# Mutating a nanobody against a Shewanella DUF2531 family protein

The surface that this nanobody covered on its target, a DUF2531 family protein from Shewanella, consisted mostly of β-strands, with a few loop residues. It mixed aromatic and aliphatic side chains with polar and charged ones.

Target sequence: MGNSLLKAGLWCFAIGLGLWGSPCLAERLRAPDFVPCGRDQLTSWQGEVFNYHRSETQLAFGVRTVDGTLEHLDIAYTLEQMRLNGGLFTLPDWKRLELSPGMLKPSVQVRVWRCDNAGAISFMIDWLE

Starting nanobody: QVQLVESGGGVVQPGRSLRLSCAASGFTLSDNYMGWYRQAPGKQRELVASIFRSGDNPYYADSVKGRFTISRDNSKNTMYLQMNSLKPEDTAVYYCAKIASIGSVDDVDVWGQGTQVTVSS

Modelled complex:
Amino acid sequence: MGNSLLKAGLWCFAIGLGLWGSPCLAERLRAPDFVPCGRDQLTSWQGEVFNYHRSETQLAFGVRTVDGTLEHLDIAYTLEQMRLNGGLFTLPDWKRLELSPGMLKPSVQVRVWRCDNAGAISFMIDWLE
Amino acid sequence: QVQLVESGGGVVQPGRSLRLSCAASGFTLSDNYMGWYRQAPGKQRELVASIFRSGDNPYYADSVKGRFTISRDNSKNTMYLQMNSLKPEDTAVYYCAKIASIGSVDDVDVWGQGTQVTVSS
């Protein structure tokens, strides 16, 4: 995507489906480049973290979403699945996010991108400070 | 065969305590995401407390935080809910559950049959 016309929301007008009130398709089309699945198979959750646990190989937590739902995951993770404020994540970045190993700062939120490719679930996790 | 059996419910006065037990069979409780739910009359079932495999940082609903404690005894394959300072608002059927490893906490693999807790004067 490189067209500035998407910011104007002009494409939504052409559809005429009553998606009025936002460049909603443009926002849905702005999934981060690091998310490796089609838009129809992609969902996201953003919000406050609960039940946080992290070891060197396992990451588990829940998300109280902005819509008030409770979602969770418990996965074996790699650093390639992590982002920090939308950017690259490195091992030392855990010290920016955690009060102590395995204890997340209360101010940190998360956005989880879940890709469901014919039942094969994968996650990309964007930590938001 | 996979089962969860709750016990420990009853009728108590406000301010008193109860301890609920959930005995698991057919699977290892500590290998799973487990929770306690409750359903008050006329309301939807809600998650009250949950515990991941590590046991670290249990979740508590705001209405019970500081009063309820979730725990487990892995040698007995049993999970507990210690309920202190009980209020009439805590009156509900309490269920233990094995929660699906991914997704909504409402996506439950196995429910127990439930145990009634009634808090009244």

Every structure and every effect on binding described here was computed, not measured. Residues are numbered sequentially along each chain, without an antibody numbering scheme.

## Ala100→Thr

The starting nanobody could not be placed reliably on the target, so its residues, including Ala100 in CDR3, had no assignable contacts. With threonine there, the design ranked worse. Its placement was also uncertain, leaving the drop unexplained.

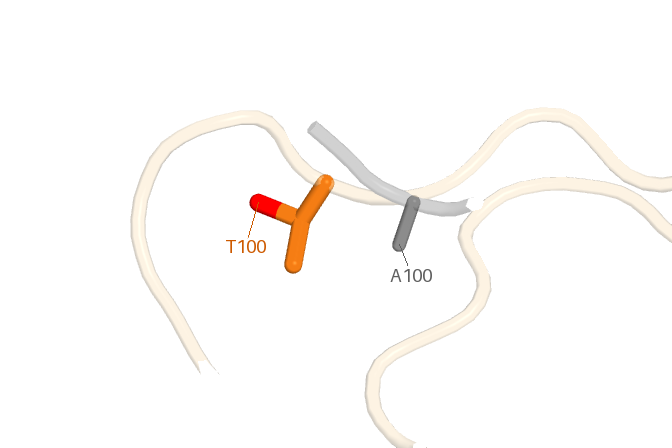
Ala100→Thr, with no target residue near enough to draw; close-ups show old side chains in gray, new ones in orange and target residues in blue. Each close-up shows one of several predicted models, with close polar atoms joined by dashes; the description keeps to bonds found in a majority of the models.

## Phe52→Thr/Asn57→Asp

In CDR2 of the starting design, an aromatic ring became a small polar group and an amide became an acid. The pair ranked worse. No dependable model showed which mutation mattered.

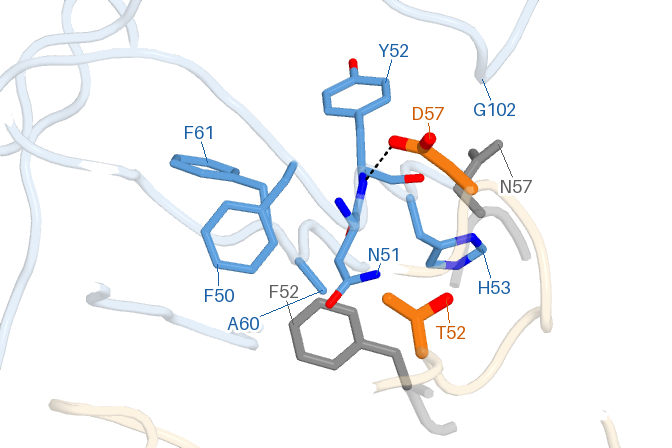
Phe52→Thr/Asn57→Asp, with target Phe50, Asn51, His53 and Ala60.

## Tyr59→Trp

Enlarging this CDR2 aromatic residue gave a design that ranked worse than the start. The binding geometry remained unresolved and offered no explanation.

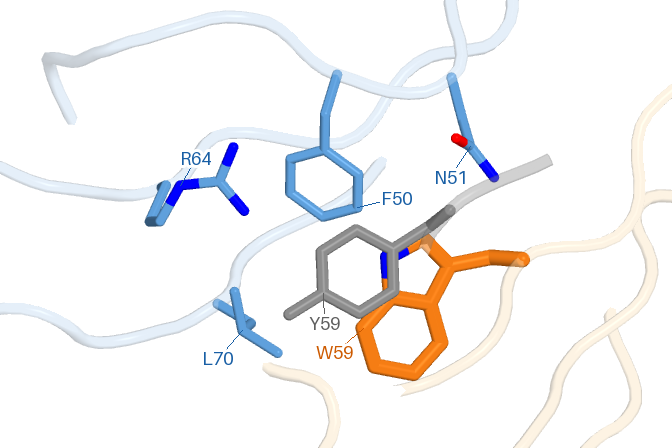
Tyr59→Trp, with target Phe50, Asn51, Arg64 and Leu70.

## Pro58→Tyr

Tyrosine replaced a CDR2 proline, adding bulk and loosening a backbone constraint. The ranking was about the same, still without a trustworthy placement, and the start remained the best design so far.

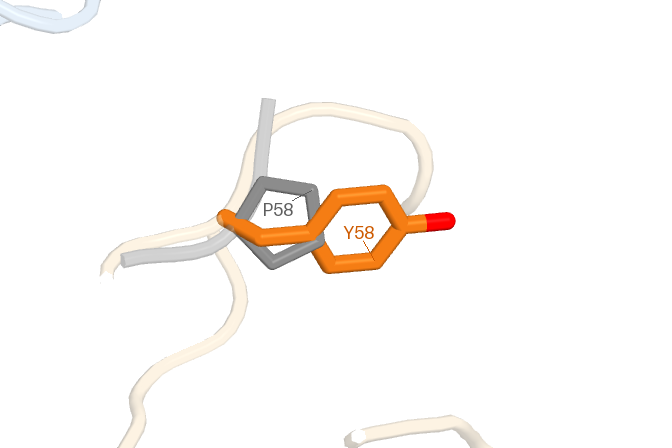
Pro58→Tyr, with the old binder overlaid on the new pose and no target residue in range.

## Ser104→Phe

A small polar CDR3 residue gave way to a large hydrophobic ring. This design ranked worse than the start, with no reliable contacts to say why.

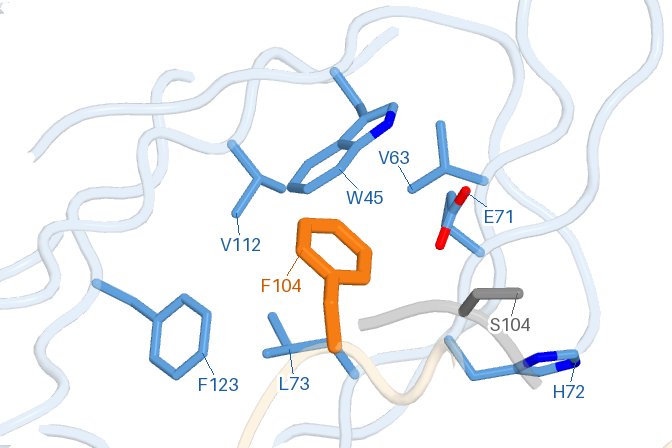
Ser104→Phe, with the old binder overlaid on the new pose near target Glu71, His72 and Phe123.

## Tyr33→Phe

This mutation removed only the hydroxyl from a CDR1 tyrosine whose contacts were unknown. The design ranked far better and became the best design so far, so Phe33 was carried forward.

The nanobody now had a well-defined position, with Phe33 resting against target Asn51, Phe61, His72 and Leu73. A buried hydroxyl is costly unless it finds a hydrogen-bond partner, so this patch plausibly had room for the ring but could not accommodate its polar tip.

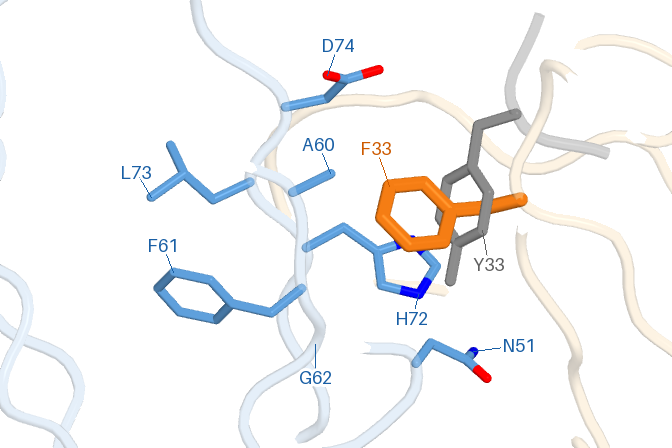
Tyr33→Phe, with target Asn51, Phe61, His72 and Leu73.

## Pro58→Asp/Tyr59→Phe

In CDR2, Pro58 had grazed target Asn51, while Tyr59 had lain against target Phe50, Arg64 and Leu70. Changing both ranked far worse than the Phe33 design.

The nanobody shifted. Asp58 made a backbone hydrogen bond to target Asn51, which Phe59 only brushed, having left the tyrosine's partners. Binder Phe33, Phe52 and Arg53 picked up contacts with target Asp74, but Phe33 lost target Asn51, Phe61 and Leu73. The new contacts probably could not repay the lost aromatic packing, though neither mutation could be blamed alone.

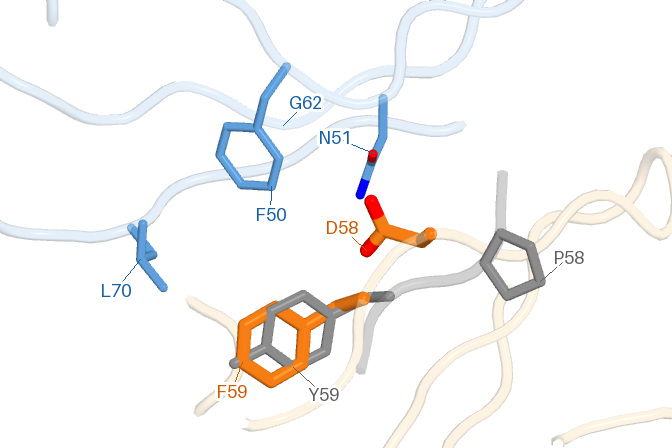
Pro58→Asp/Tyr59→Phe, with the old binder overlaid on the new pose near target Phe50, Asn51 and Leu70.

## Ile99→Tyr/Ile102→Glu

These CDR3 isoleucines had touched target His72 and Phe123, respectively. With tyrosine and glutamate in their places, the design ranked far worse than the best design so far and lost its defined position. Tyrosine may have been too bulky, or the carboxylate poorly suited to a spot beside a phenyl ring.

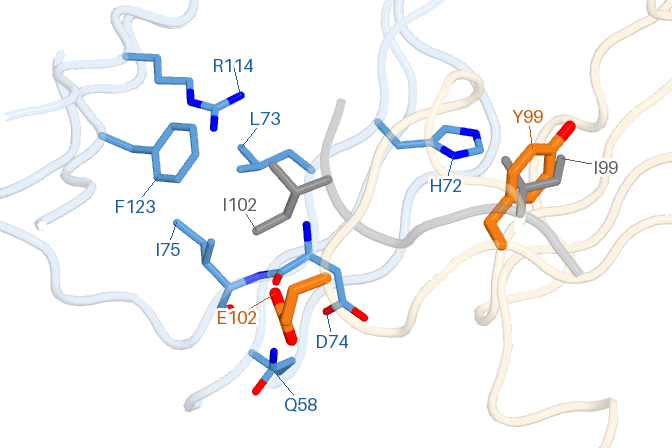
Ile99→Tyr/Ile102→Glu, overlaid on the earlier pose near target His72, Asp74 and Phe123.

## Phe52→His

Phe52 in CDR2 had covered target Asn51, His53 and Ala60. Histidine there ranked far worse, and the complex was no longer reliably predicted. As a lone mutation, it showed that this position mattered: the smaller, more polar ring probably could not reproduce phenylalanine's hydrophobic packing.

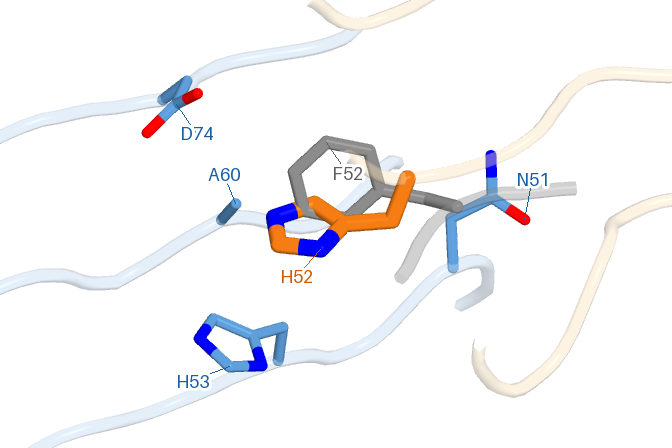
Phe52→His, with target Asn51, His53, Ala60 and Asp74.

## Phe33→Val/Arg53→His

Phe33 had spanned target Asn51, Phe61, His72 and Leu73, and Arg53 in CDR2 had leaned on target His53. The double mutant ranked far worse than the best design so far.

The binder's new histidine still met target His53, but Val33 reached only His72. Binder Phe52 gained a backbone hydrogen bond to target Asn51 and contact with Asp74, while binder Ile102 lost target Phe123. Valine's short reach was the likelier cause, although it was not tested separately.

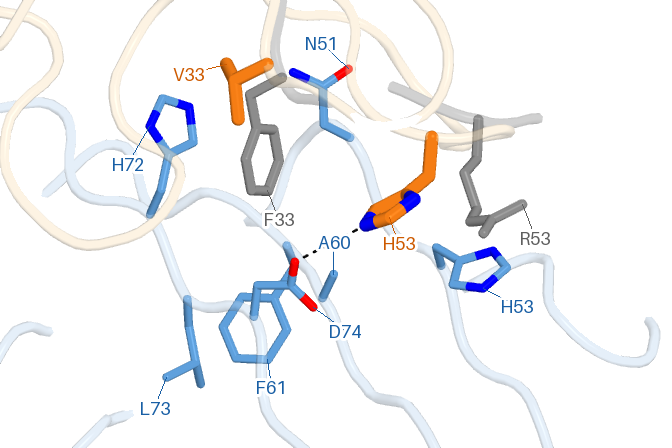
Phe33→Val/Arg53→His, with target Asn51, His53, Phe61 and His72.

## Tyr59→Ala/Ile102→Thr

Tyr59 had contacted target Phe50, Arg64 and Leu70, and Ile102 had met target Phe123. Shrinking both ranked far worse than the Phe33 design and left the placement uncertain. Removing nonpolar surface from CDR2 and CDR3 together probably cost too much packing.

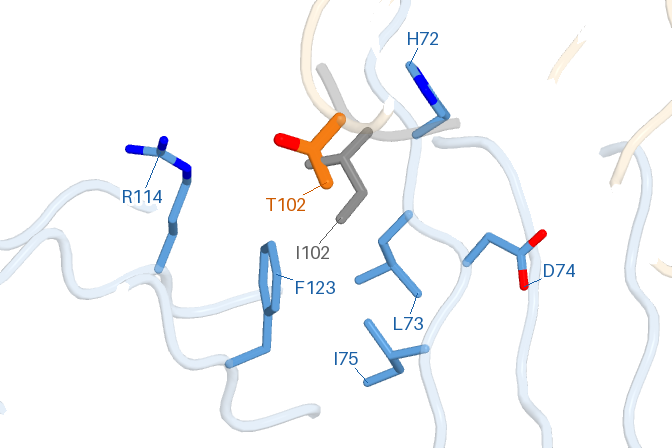
Ile102→Thr, with target Asp74, Ile75 and Phe123.

## Phe33→Arg/Phe52→Asn

Polar residues replaced the two rings that had shared target Asn51 and, between them, covered neighbors including Ala60, Phe61 and His72. The result ranked far worse than the best design so far. No dependable complex emerged, consistent with this patch preferring nonpolar rings.

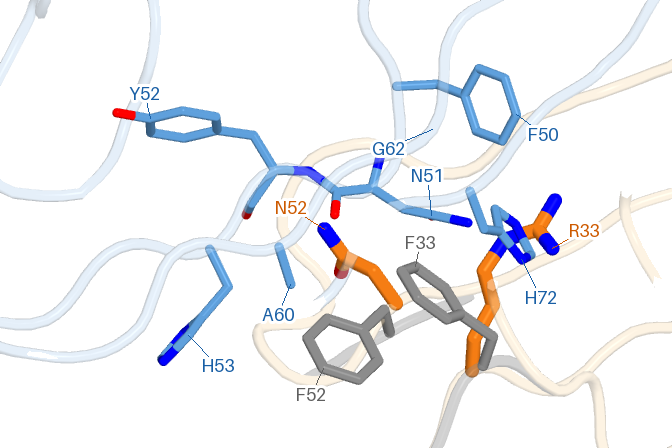
Phe33→Arg/Phe52→Asn, overlaid on the earlier pose near target Asn51, His53, Ala60 and His72.

## Asn57→Ser/Ser104→Ala

Asn57 in CDR2 had hydrogen-bonded to the backbone of target Val49 and paired its own backbone with that of target Asn51. Ser104 in CDR3 had made a backbone hydrogen bond to target Glu71. Trimming both ranked far worse, and the nanobody's position became unclear. Alanine could in principle keep a backbone bond, so one possibility was that Ser57 fell short of Val49.

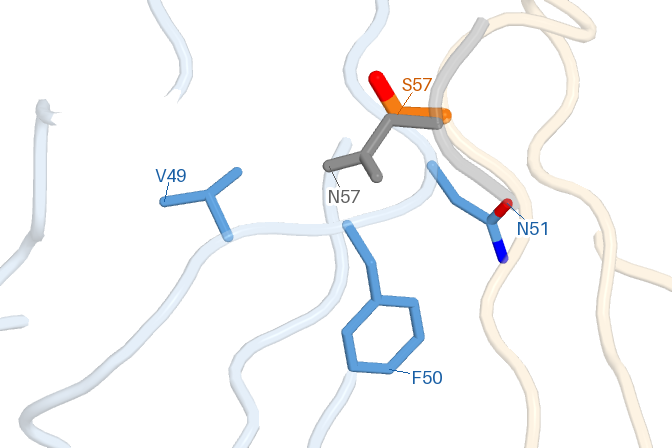
Asn57→Ser, overlaid on the earlier pose near target Val49, Phe50 and Asn51.

## Phe52→Leu/Asn57→Phe

Leucine replaced the ring over target Asn51, His53 and Ala60, and phenylalanine replaced the amide bonded to target Val49. This design ranked far worse than the Phe33 design and could not be placed with confidence. Leucine lacks a flat aromatic face and phenylalanine cannot donate the amide's hydrogen bond; either loss could have contributed.

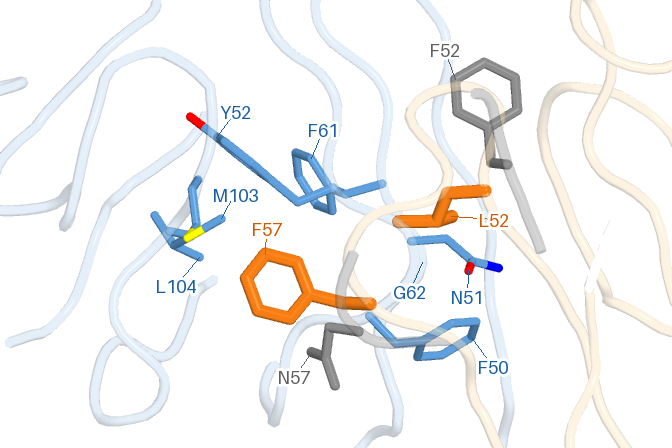
Phe52→Leu/Asn57→Phe, overlaid on the earlier pose near target Phe50, Asn51 and Met103.

## Asp56→Asn/Ile102→Arg

Asp56 in CDR2 had only skimmed target Asn51, Tyr52 and Met103, while Ile102 had rested on target Phe123. The pair ranked better, and both mutations joined Phe33 in the best design so far.

Asn56 settled against target Met103, and Arg102 hydrogen-bonded to the backbone of target Asp74. Binder Ser50 and Phe52 gained backbone hydrogen bonds to target Asn51, and framework Leu47 met target Leu70, although Phe33 lost target Leu73. A neutral amide may have sat more easily beside methionine than a charge did. Arginine offered a long hydrogen-bond donor, unlike the glutamate and threonine tried earlier. How the two mutations shared the gain remained unknown.

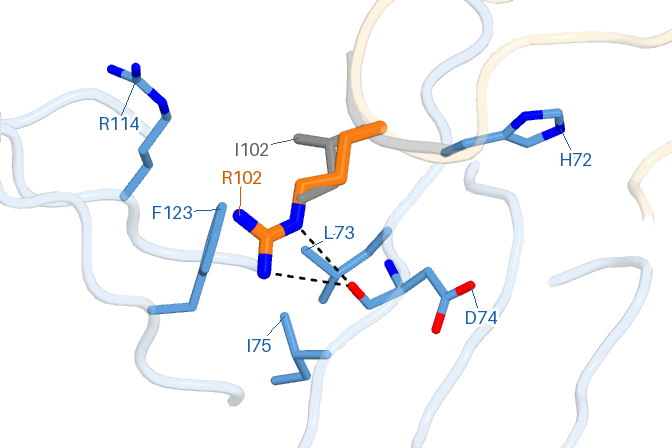
Ile102→Arg, with target Asp74, Ile75 and Phe123.

## Pro58→Leu/Ile99→Leu

In the updated design, Pro58 had lightly touched target Phe50 and Asn51, and Ile99 had pressed against target His72. Leucine at both positions ranked far worse, with no reliable placement. Proline may have helped shape CDR2, or isoleucine's branching may have fitted His72 more closely; the contacts did not settle this.

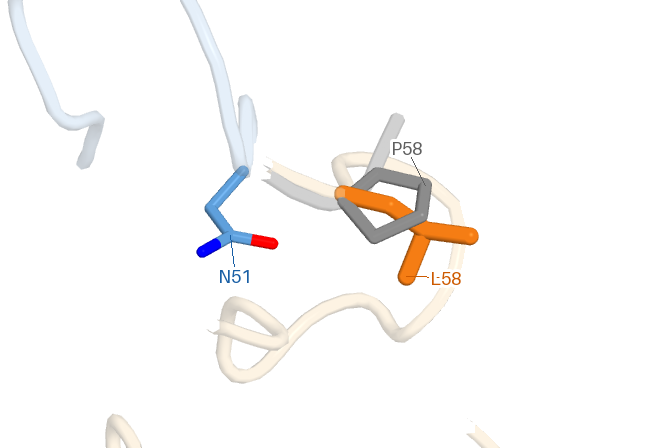
Pro58→Leu, overlaid on the earlier pose near target Asn51.

## What the predictions favored

The best design overall was Tyr33→Phe/Asp56→Asn/Ile102→Arg. It ranked far better than the start and had a confidently predicted interface.

Final sequence: QVQLVESGGGVVQPGRSLRLSCAASGFTLSDNFMGWYRQAPGKQRELVASIFRSGNNPYYADSVKGRFTISRDNSKNTMYLQMNSLKPEDTAVYYCAKIASRGSVDDVDVWGQGTQVTVSS

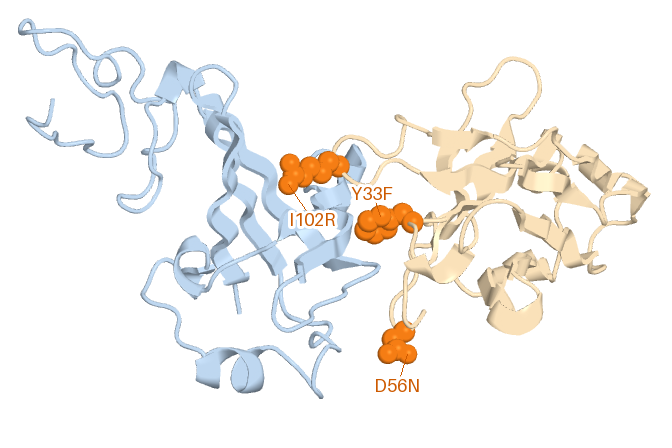
The final complex, with the target pale blue, the binder pale orange and side chains that differ from the start as orange spheres.

The predictions favored aromatic packing across the target's strands. Binder Phe33 lay on target Asn51, Ala60, Phe61 and His72, and binder Phe52 on target Asn51, His53 and Ala60. Single mutations supported phenylalanine at both positions. Less direct evidence favored keeping binder Tyr59 against target Phe50 and Leu70, and binder Ile99 against target His72.

Hydrogen bonds flanked this packing. In CDR2, Ser50, Phe52 and Asn57 held target Asn51, and Asn57 also reached the backbone of target Val49. The CDR3 backbone at Ala100 and Gly103 through Val105 bonded along target Leu70 through His72. A neutral amide at binder position 56 and arginine at 102 were favored as a pair. Framework Asp62 formed a salt bridge with target Arg64, while binder Lys65 placed a like charge nearby; neither was varied.

The predictions argued against adding polarity to the rings at binder positions 33 and 52. More tentatively, because those mutations came in pairs, they also argued against shrinking Phe33 or Tyr59 and against giving up the Asn57 amide.